User: A phenylalanine on a strand, beside a helix rich in leucine and lysine, marks a site on DNA-directed RNA polymerase subunit M from Sulfolobaceae. The binder is a nanobody.

Target sequence: MKKGSRLAVIVKSDKLYAICVFRGIFIEKIFFELEEKAVREKFYNSSVVGEVKDISSDKEKEEYCKSILEKIERKLNKLLMK

Starting binder: QVQLQESGGGLVQAGGSLRLSCTYSGQTSGLFAVGWFRQAPGKERETVATIFIGLGITQYADAVKGRFTISRDNAKDTVYLEMNSLKPEDTAVYYCASHDFLSDSDEYDNWGQGTQVTVSS

Predicted starting complex, target first:
Amino acid sequence: MKKGSRLAVIVKSDKLYAICVFRGIFIEKIFFELEEKAVREKFYNSSVVGEVKDISSDKEKEEYCKSILEKIERKLNKLLMK
Amino acid sequence: QVQLQESGGGLVQAGGSLRLSCTYSGQTSGLFAVGWFRQAPGKERETVATIFIGLGITQYADAVKGRFTISRDNAKDTVYLEMNSLKPEDTAVYYCASHDFLSDSDEYDNWGQGTQVTVSS
Repeated sequence: MKKGSRLAVIVKSDKLYAICVFRGIFIEKIFFELEEKAVREKFYNSSVVGEVKDISSDKEKEEYCKSILEKIERKLNKLLMK
Repeated sequence: QVQLQESGGGLVQAGGSLRLSCTYSGQTSGLFAVGWFRQAPGKERETVATIFIGLGITQYADAVKGRFTISRDNAKDTVYLEMNSLKPEDTAVYYCASHDFLSDSDEYDNWGQGTQVTVSS
């Protein structure tokens, strides 16, 4: 695949950071971690990095990625034992 | 779909140790959490320990804190339950179960078949 054919954004929820990799309007891959450094390490060590043009600012994709991350965080909170 | 297989159960004397293994396979890309659960005859199934895959967060039931350790081997697609200082009250069938972050449910919905742990006094 050509380098830079995908676009990535980084977002934060209350507890988590995520990087979403988009192909067009669809999320093709999501990485999430407790720390920004950790999510960036996951992304840059992944095989998908060769396909991403850049981590960029895109408000519409960031809003969508954040909505998915918030769903993941809700599941984390529900599965955590008290 | 995710498939889970437990192993490592058996008979052990009180004070002894066992290590259970839960090997997962299939479509594991969305795997969010793996937990160990146990059920003794006539009792409700209870949570023993959980691990959030990728995040590394671990949690333990009060009854097993300090005695049991949950861990993951990334290279082997395996979650372990190291059980030390075993007591007769730990006698149960132990199950591993998983949760996928894309699931519509907020419950563990993929279960192994279980492995028997029997602790004799």

How do they meet?

Advisor: All structures and outcomes here are computed, not measured, with each substitution's effect inferred from how a model rates the predicted interface. Numbering runs sequentially along each chain.

Binder F32, F52, L55 and I57 cover a hydrophobic surface that includes the target's own F32, L76 and L79. CDR3 reaches target K75 and K78. Each step starts from the best design so far, the parent sequence.

User: Binder I57 in CDR2 rests against target L34 and L76. Should the I57Y variant bind worse than the parent sequence?

Advisor: Yes, it is predicted to bind worse, so I57 stays. The variant has no reliable placement, but a longer, hydroxyl-tipped ring may fit poorly against these leucines.

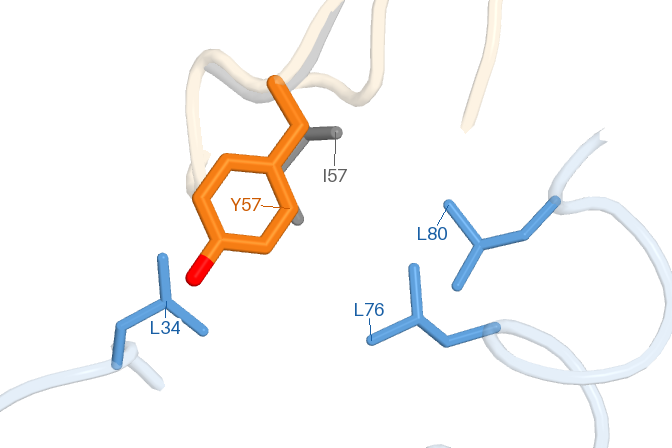
I57Y overlaid on the earlier pose, with the old side chain gray, the new one orange, and target L34, L76 and L80 blue. These views use one predicted model apiece and draw its polar contacts as dashes; the text counts only contacts that most of the models share.

User: Binder L55 in CDR2 touches target L16, F32, E33 and L76. Is L55W likely to reinforce the interaction?

Advisor: No, it is predicted to undermine it, and L55 is kept. The binding arrangement becomes uncertain, perhaps because tryptophan is too bulky for the space leucine fills.

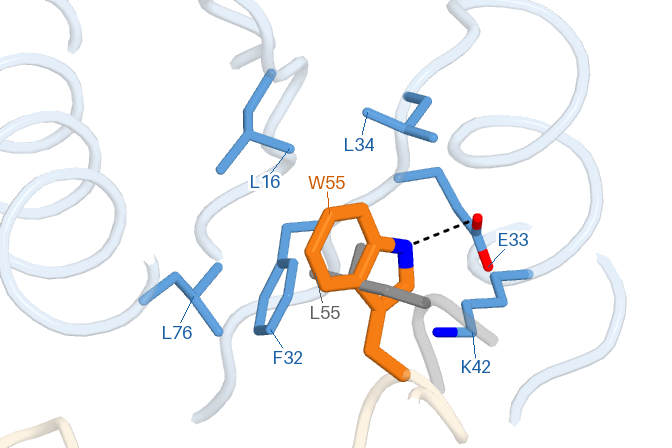
L55W with target L16, F32, E33, L34, K42 and L76.

User: Binder F101 in CDR3 lies against target I30, F32 and I72. Would the F101L variant bind less well?

Advisor: No, it is expected to bind better and becomes the parent sequence. L101 keeps only the contact with target I72, and binder S105 loses its backbone hydrogen bond to target K75. Those losses do not explain the gain, though a smaller hydrophobic side chain may sit more comfortably here.

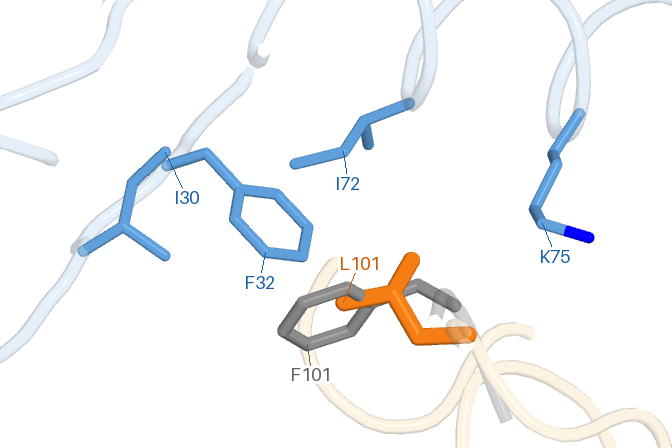
F101L with target I30, F32, I72 and K75.

User: Binder G30 in CDR1 has no lasting contact with the target. Does G30S make the binder less effective?

Advisor: No, more effective in the prediction, so it is carried forward. S30 also makes no steady contact, but target K75 gains a backbone hydrogen bond with binder S105 and a salt bridge with binder D106. Serine may act indirectly by making CDR1 less flexible.

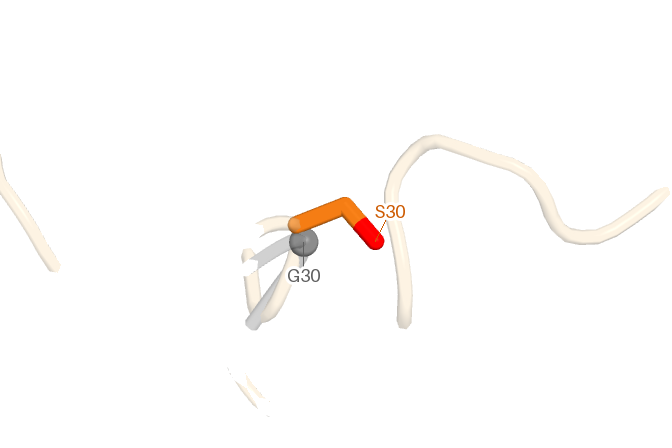
G30S, with no target residue near enough to draw.

User: In CDR3, H99 hydrogen-bonds to target K75 and touches L79, while binder D106 forms a salt bridge with K75 and touches K78. I need a binder at least as good as the parent sequence. Does H99D with D106W clear that bar?

Advisor: No, it is predicted to fall far short, and both are dropped. No dependable complex emerges. Aspartate may put charge against target L79, and tryptophan cannot form a salt bridge, but their effects cannot be separated.

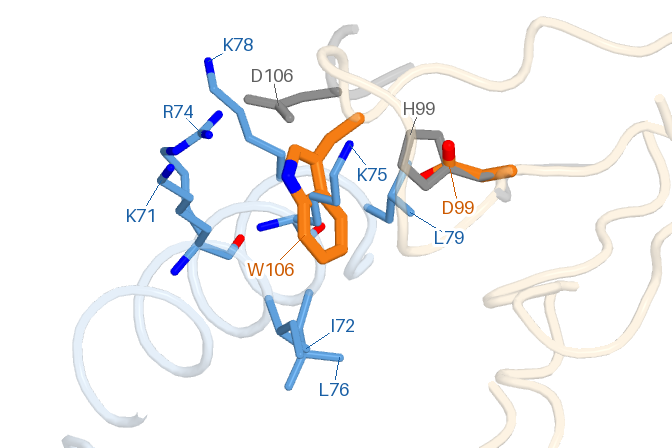
H99D and D106W overlaid on the earlier pose, with target K71, I72, R74, K75, L76, K78 and L79.

User: Binder E107 in CDR3 only grazes target L79. Should the E107M variant bind worse?

Advisor: No, predicted binding is about the same, and the parent sequence stands. Methionine also just brushes L79, suggesting a peripheral position. The salt bridge between binder D106 and target K75 disappears without evident cost.

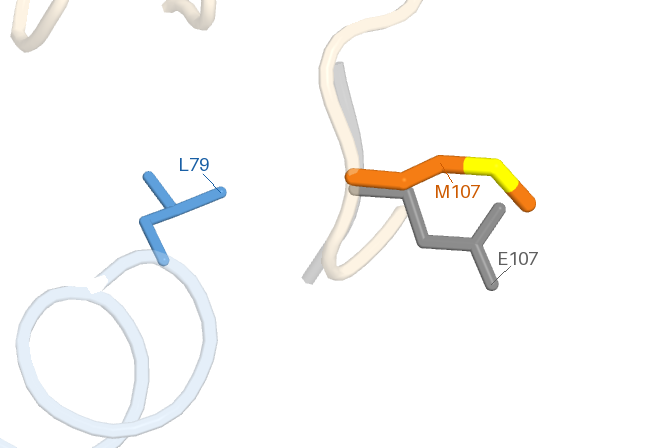
E107M with target L79.

User: Binder F32 in CDR1 nestles among target F32, I72, K75, L76 and L79, and binder I57 now touches L34. Is F32L with I57F likely to reinforce the interaction?

Advisor: No, the pair is predicted to undermine it severely and is discarded. The model cannot place this variant with confidence. Leucine might underfill one spot while phenylalanine crowds the other, but this step isolates neither.

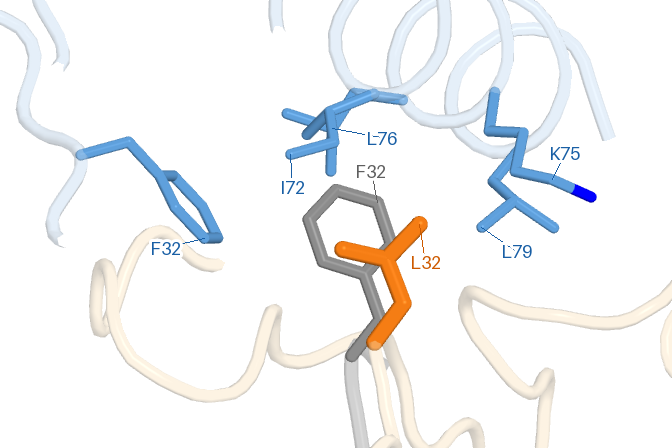
Binder F32L with target F32, I72, K75, L76 and L79.

User: Binder T58 in CDR2 makes no steady contact, while D106 pairs with target K75 and touches K78. Would a variant with T58I and D106E bind less well?

Advisor: No, it is modelled to bind better, and both join the parent sequence. I58 makes no steady contact either. E106 still touches target K78 but forms its salt bridge with R74. Glutamate's longer reach may suit the helix, or isoleucine may stabilize the binder's strand, so neither gets sole credit.

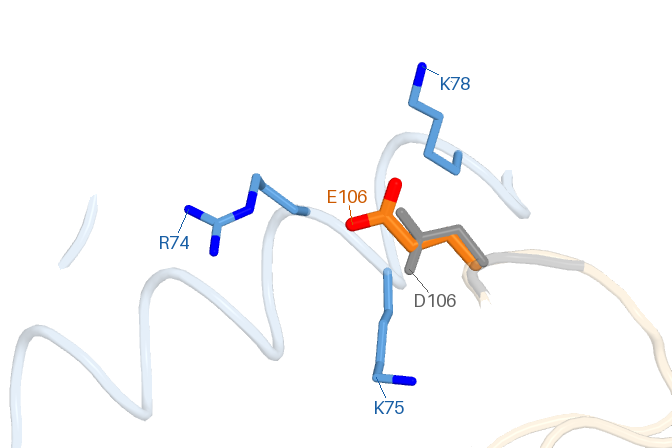
D106E with target R74, K75 and K78.

User: Binder G54 in CDR2 lightly brushes target E33 and K42. Does G54S make the binder less effective?

Advisor: No, it is predicted to be equally effective, so G54 remains. Serine adds only a glancing contact with target F32, apparently too little to matter.

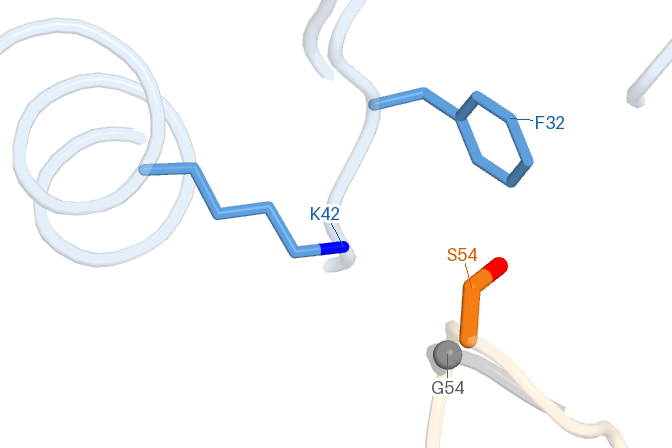
G54S with target F32 and K42.

User: Binder S105 in CDR3 has a backbone hydrogen bond to target K75. Is the S105N variant at least as good as the parent sequence?

Advisor: Yes, it matches it in the prediction, without replacing it. Asparagine keeps the bond, as seems reasonable for a contact made through the main chain.

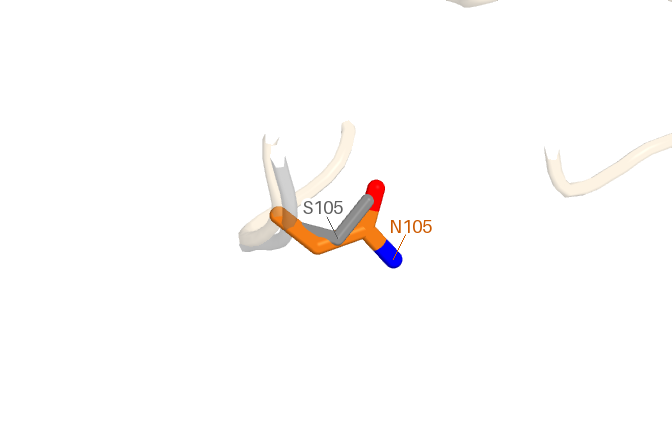
S105N, with no target residue near enough to draw.

User: Binder L101 now touches target F32 and I72, and binder E106 pairs with R74 and touches K78. Should reverting both, with L101F and E106D, make binding worse?

Advisor: Yes, predicted binding is worse, so L101 and E106 stay. F101 again reaches target I30, D106 returns to target K75, and binder H99 no longer packs against that lysine. This agrees with the earlier preference for leucine at 101, although the share due to position 106 is unknown.

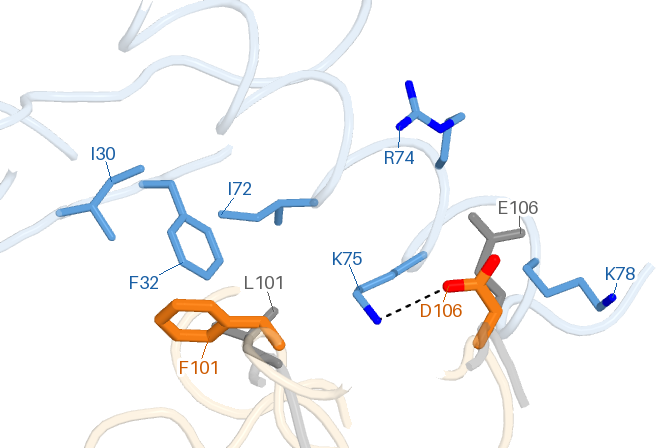
L101F and E106D with target I30, F32, I72, R74, K75 and K78.

User: Binder F32 still sits among target F32, I72, K75, L76 and L79. Is F32L alone likely to strengthen the interaction?

Advisor: No, it is expected to weaken it greatly, and phenylalanine is retained. There is no trustworthy pose, and this time the loss belongs to a single substitution. The broad aromatic ring probably spans the target's strand and helix in a way leucine cannot.

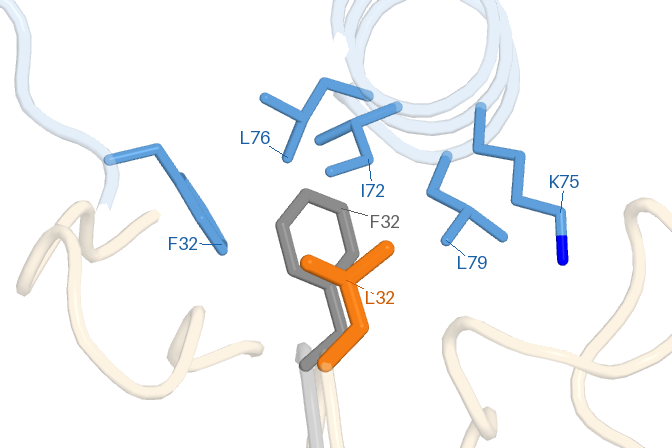
Binder F32L with target F32, I72, K75, L76 and L79.

User: Binder S103 in CDR3 makes a backbone hydrogen bond to target K75. Would the S103R variant bind less well?

Advisor: No, about as well by prediction, and the parent sequence is unchanged. The bond persists and arginine adds no contact, suggesting that the backbone does the work here.

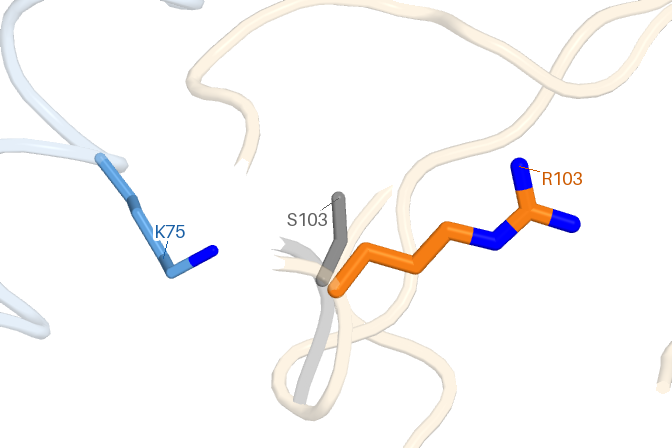
S103R with target K75.

User: In CDR2, F52 leans on target L76, L79 and L80, while binder L55 meets target L16, F32, E33 and L76. Do F52W and L55H together make the binder less effective?

Advisor: Yes, far less effective in the model, so neither is kept. The binder's position becomes unreliable. Tryptophan may crowd the helix, and histidine may be too polar for its mostly greasy surroundings. Either or both could be responsible.

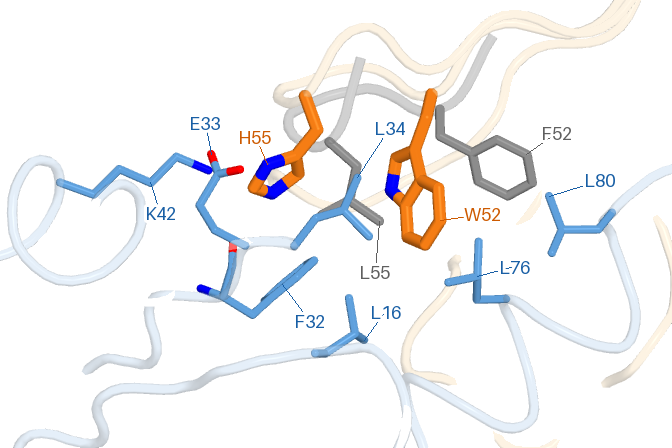
F52W and L55H overlaid on the earlier pose, with target L16, F32, E33, L34, K42, L76 and L80.

User: Binder G54 skims target E33 and K42, and binder S105 has its backbone bond to K75. Does G54S combined with S105N measure up to the parent sequence?

Advisor: Yes, it is predicted to match it, so the parent sequence stays. S54 again brushes target F32 and N105 preserves the bond. These individually neutral substitutions appear to gain nothing from each other.

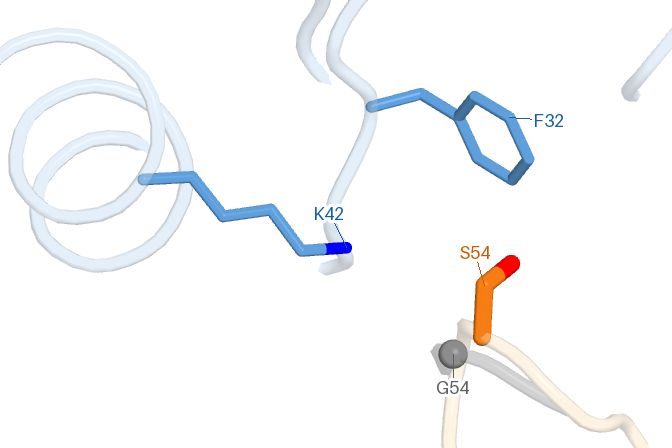
G54S with target F32 and K42.

User: Binder Q59 in CDR2 lies against target L80 and M81 and hydrogen-bonds to the M81 backbone. Should the Q59V variant bind worse?

Advisor: Yes, it is predicted to bind far worse, and Q59 stays. Valine loses the hydrogen bond and only grazes target L80, while binder framework residue T47 loses contact with M81.

New contacts do not compensate: binder T47 bonds to the target K82 backbone, binder I57 meets L76, and binder L101 makes a backbone hydrogen bond to K75. Glutamine's length and amide probably anchor the target's tail, which short, nonpolar valine cannot do.

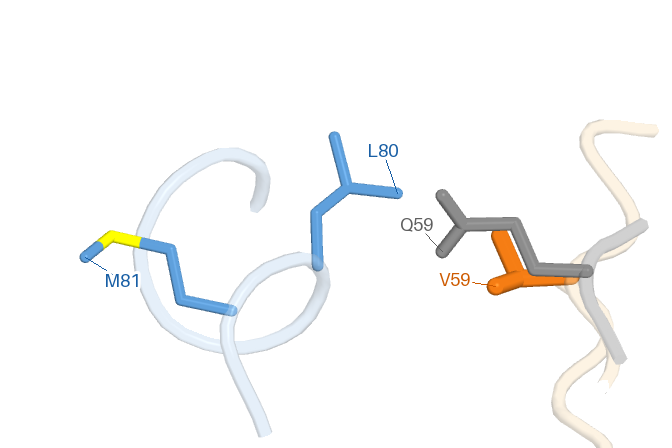
Q59V with target L80 and M81.

User: Binder G54 scarcely reaches target E33 and K42, and binder S103 has a backbone bond to K75. Is G54S with S103R likely to reinforce the interaction?

Advisor: No, the prediction leaves it as is, and neither is adopted. S54 now rests on target F32 and makes a backbone hydrogen bond to K42. R103 keeps its bond, and binder E106 adds packing against target R74. The extra contacts bring no evident benefit.

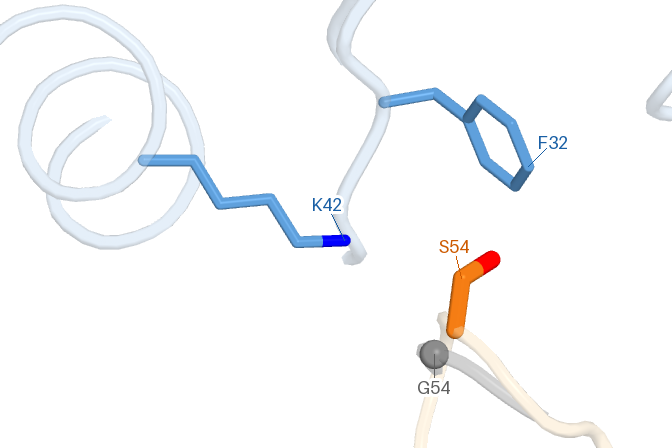
G54S with target F32 and K42.

User: Next to binder G54, with its faint contacts to target E33 and K42, binder L55 touches target L16, F32, E33 and L76. Would a variant with G54V and L55F bind less well?

Advisor: Yes, much less well according to the model, so both are rejected. V54 meets target F32 and makes a backbone hydrogen bond to K42, while F55 keeps leucine's partners. The contacts do not explain the loss. Valine may strain a turn that suits glycine or serine, or the ring at 55 may be too large.

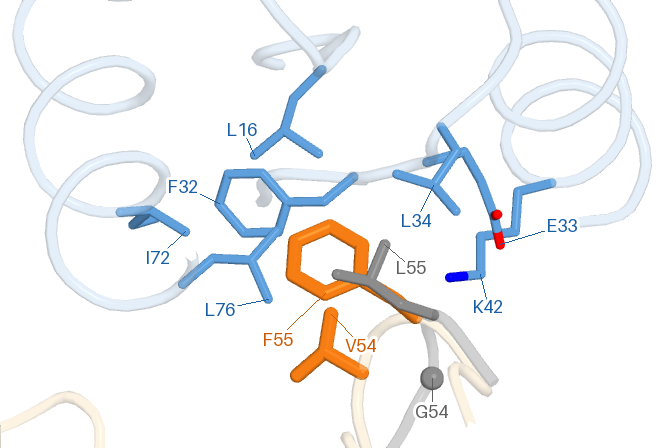
G54V and L55F with target L16, F32, E33, L34, K42, I72 and L76.

User: Binder E106 forms a salt bridge with target R74 and lies against K78. Does E106N make the binder less effective?

Advisor: No, it is expected to be equally effective, and E106 remains. Asparagine touches target K75 and K78 without a salt bridge, so negative charge appears dispensable here. That cautions against crediting the R74 bridge for the gain from T58I with D106E.

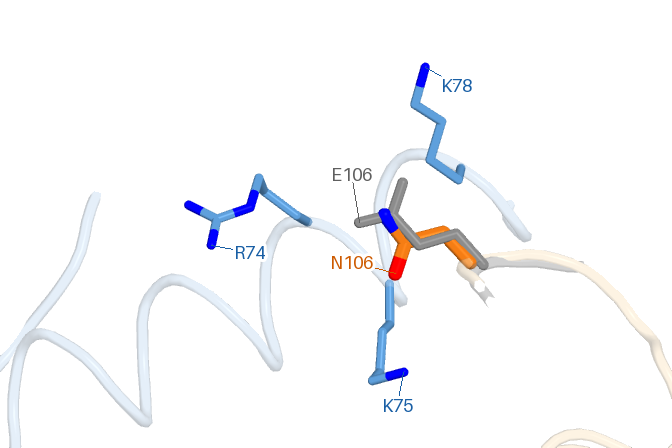
E106N with target R74, K75 and K78.

User: Which design is best overall?

Advisor: It carries G30S, T58I, F101L and D106E. Its interface is confidently modelled, and it is predicted to bind far better than the starting binder.

Final sequence: QVQLQESGGGLVQAGGSLRLSCTYSGQTSSLFAVGWFRQAPGKERETVATIFIGLGIIQYADAVKGRFTISRDNAKDTVYLEMNSLKPEDTAVYYCASHDLLSDSEEYDNWGQGTQVTVSS

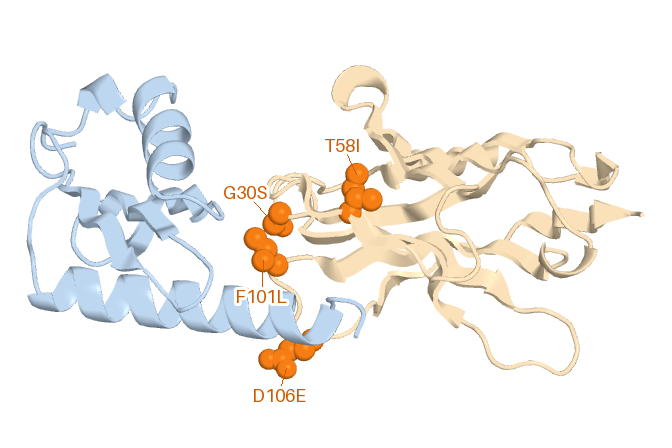
The whole final complex, with the target pale blue, the binder pale orange, and side chains that differ from the start as orange spheres.

User: What does this target want from a binder?

Advisor: The predictions favor closely fitted hydrophobic side chains with a polar anchor beside them. On the binder, that means phenylalanine at 32 between the target's strand and helix, leucine at 55, isoleucine at 57, and glutamine at 59 to bond with the target M81 backbone. Binder F52 and H99 cover the helix and seem worth keeping, though each is changed only alongside another substitution.

Leucine is favored over phenylalanine at 101, and serine over glycine at 30. I58 and E106 are favored as a pair. Binder positions 103 and 105 hold target K75 through backbone bonds and tolerate the replacements tried, while 54 accepts serine, 106 asparagine and 107 methionine.

The predictions argue against shrinking binder F32, placing large aromatic rings at 55 or 57, or trading the amide at 59 for a short nonpolar side chain. Added contacts alone are a poor guide to predicted binding at this site.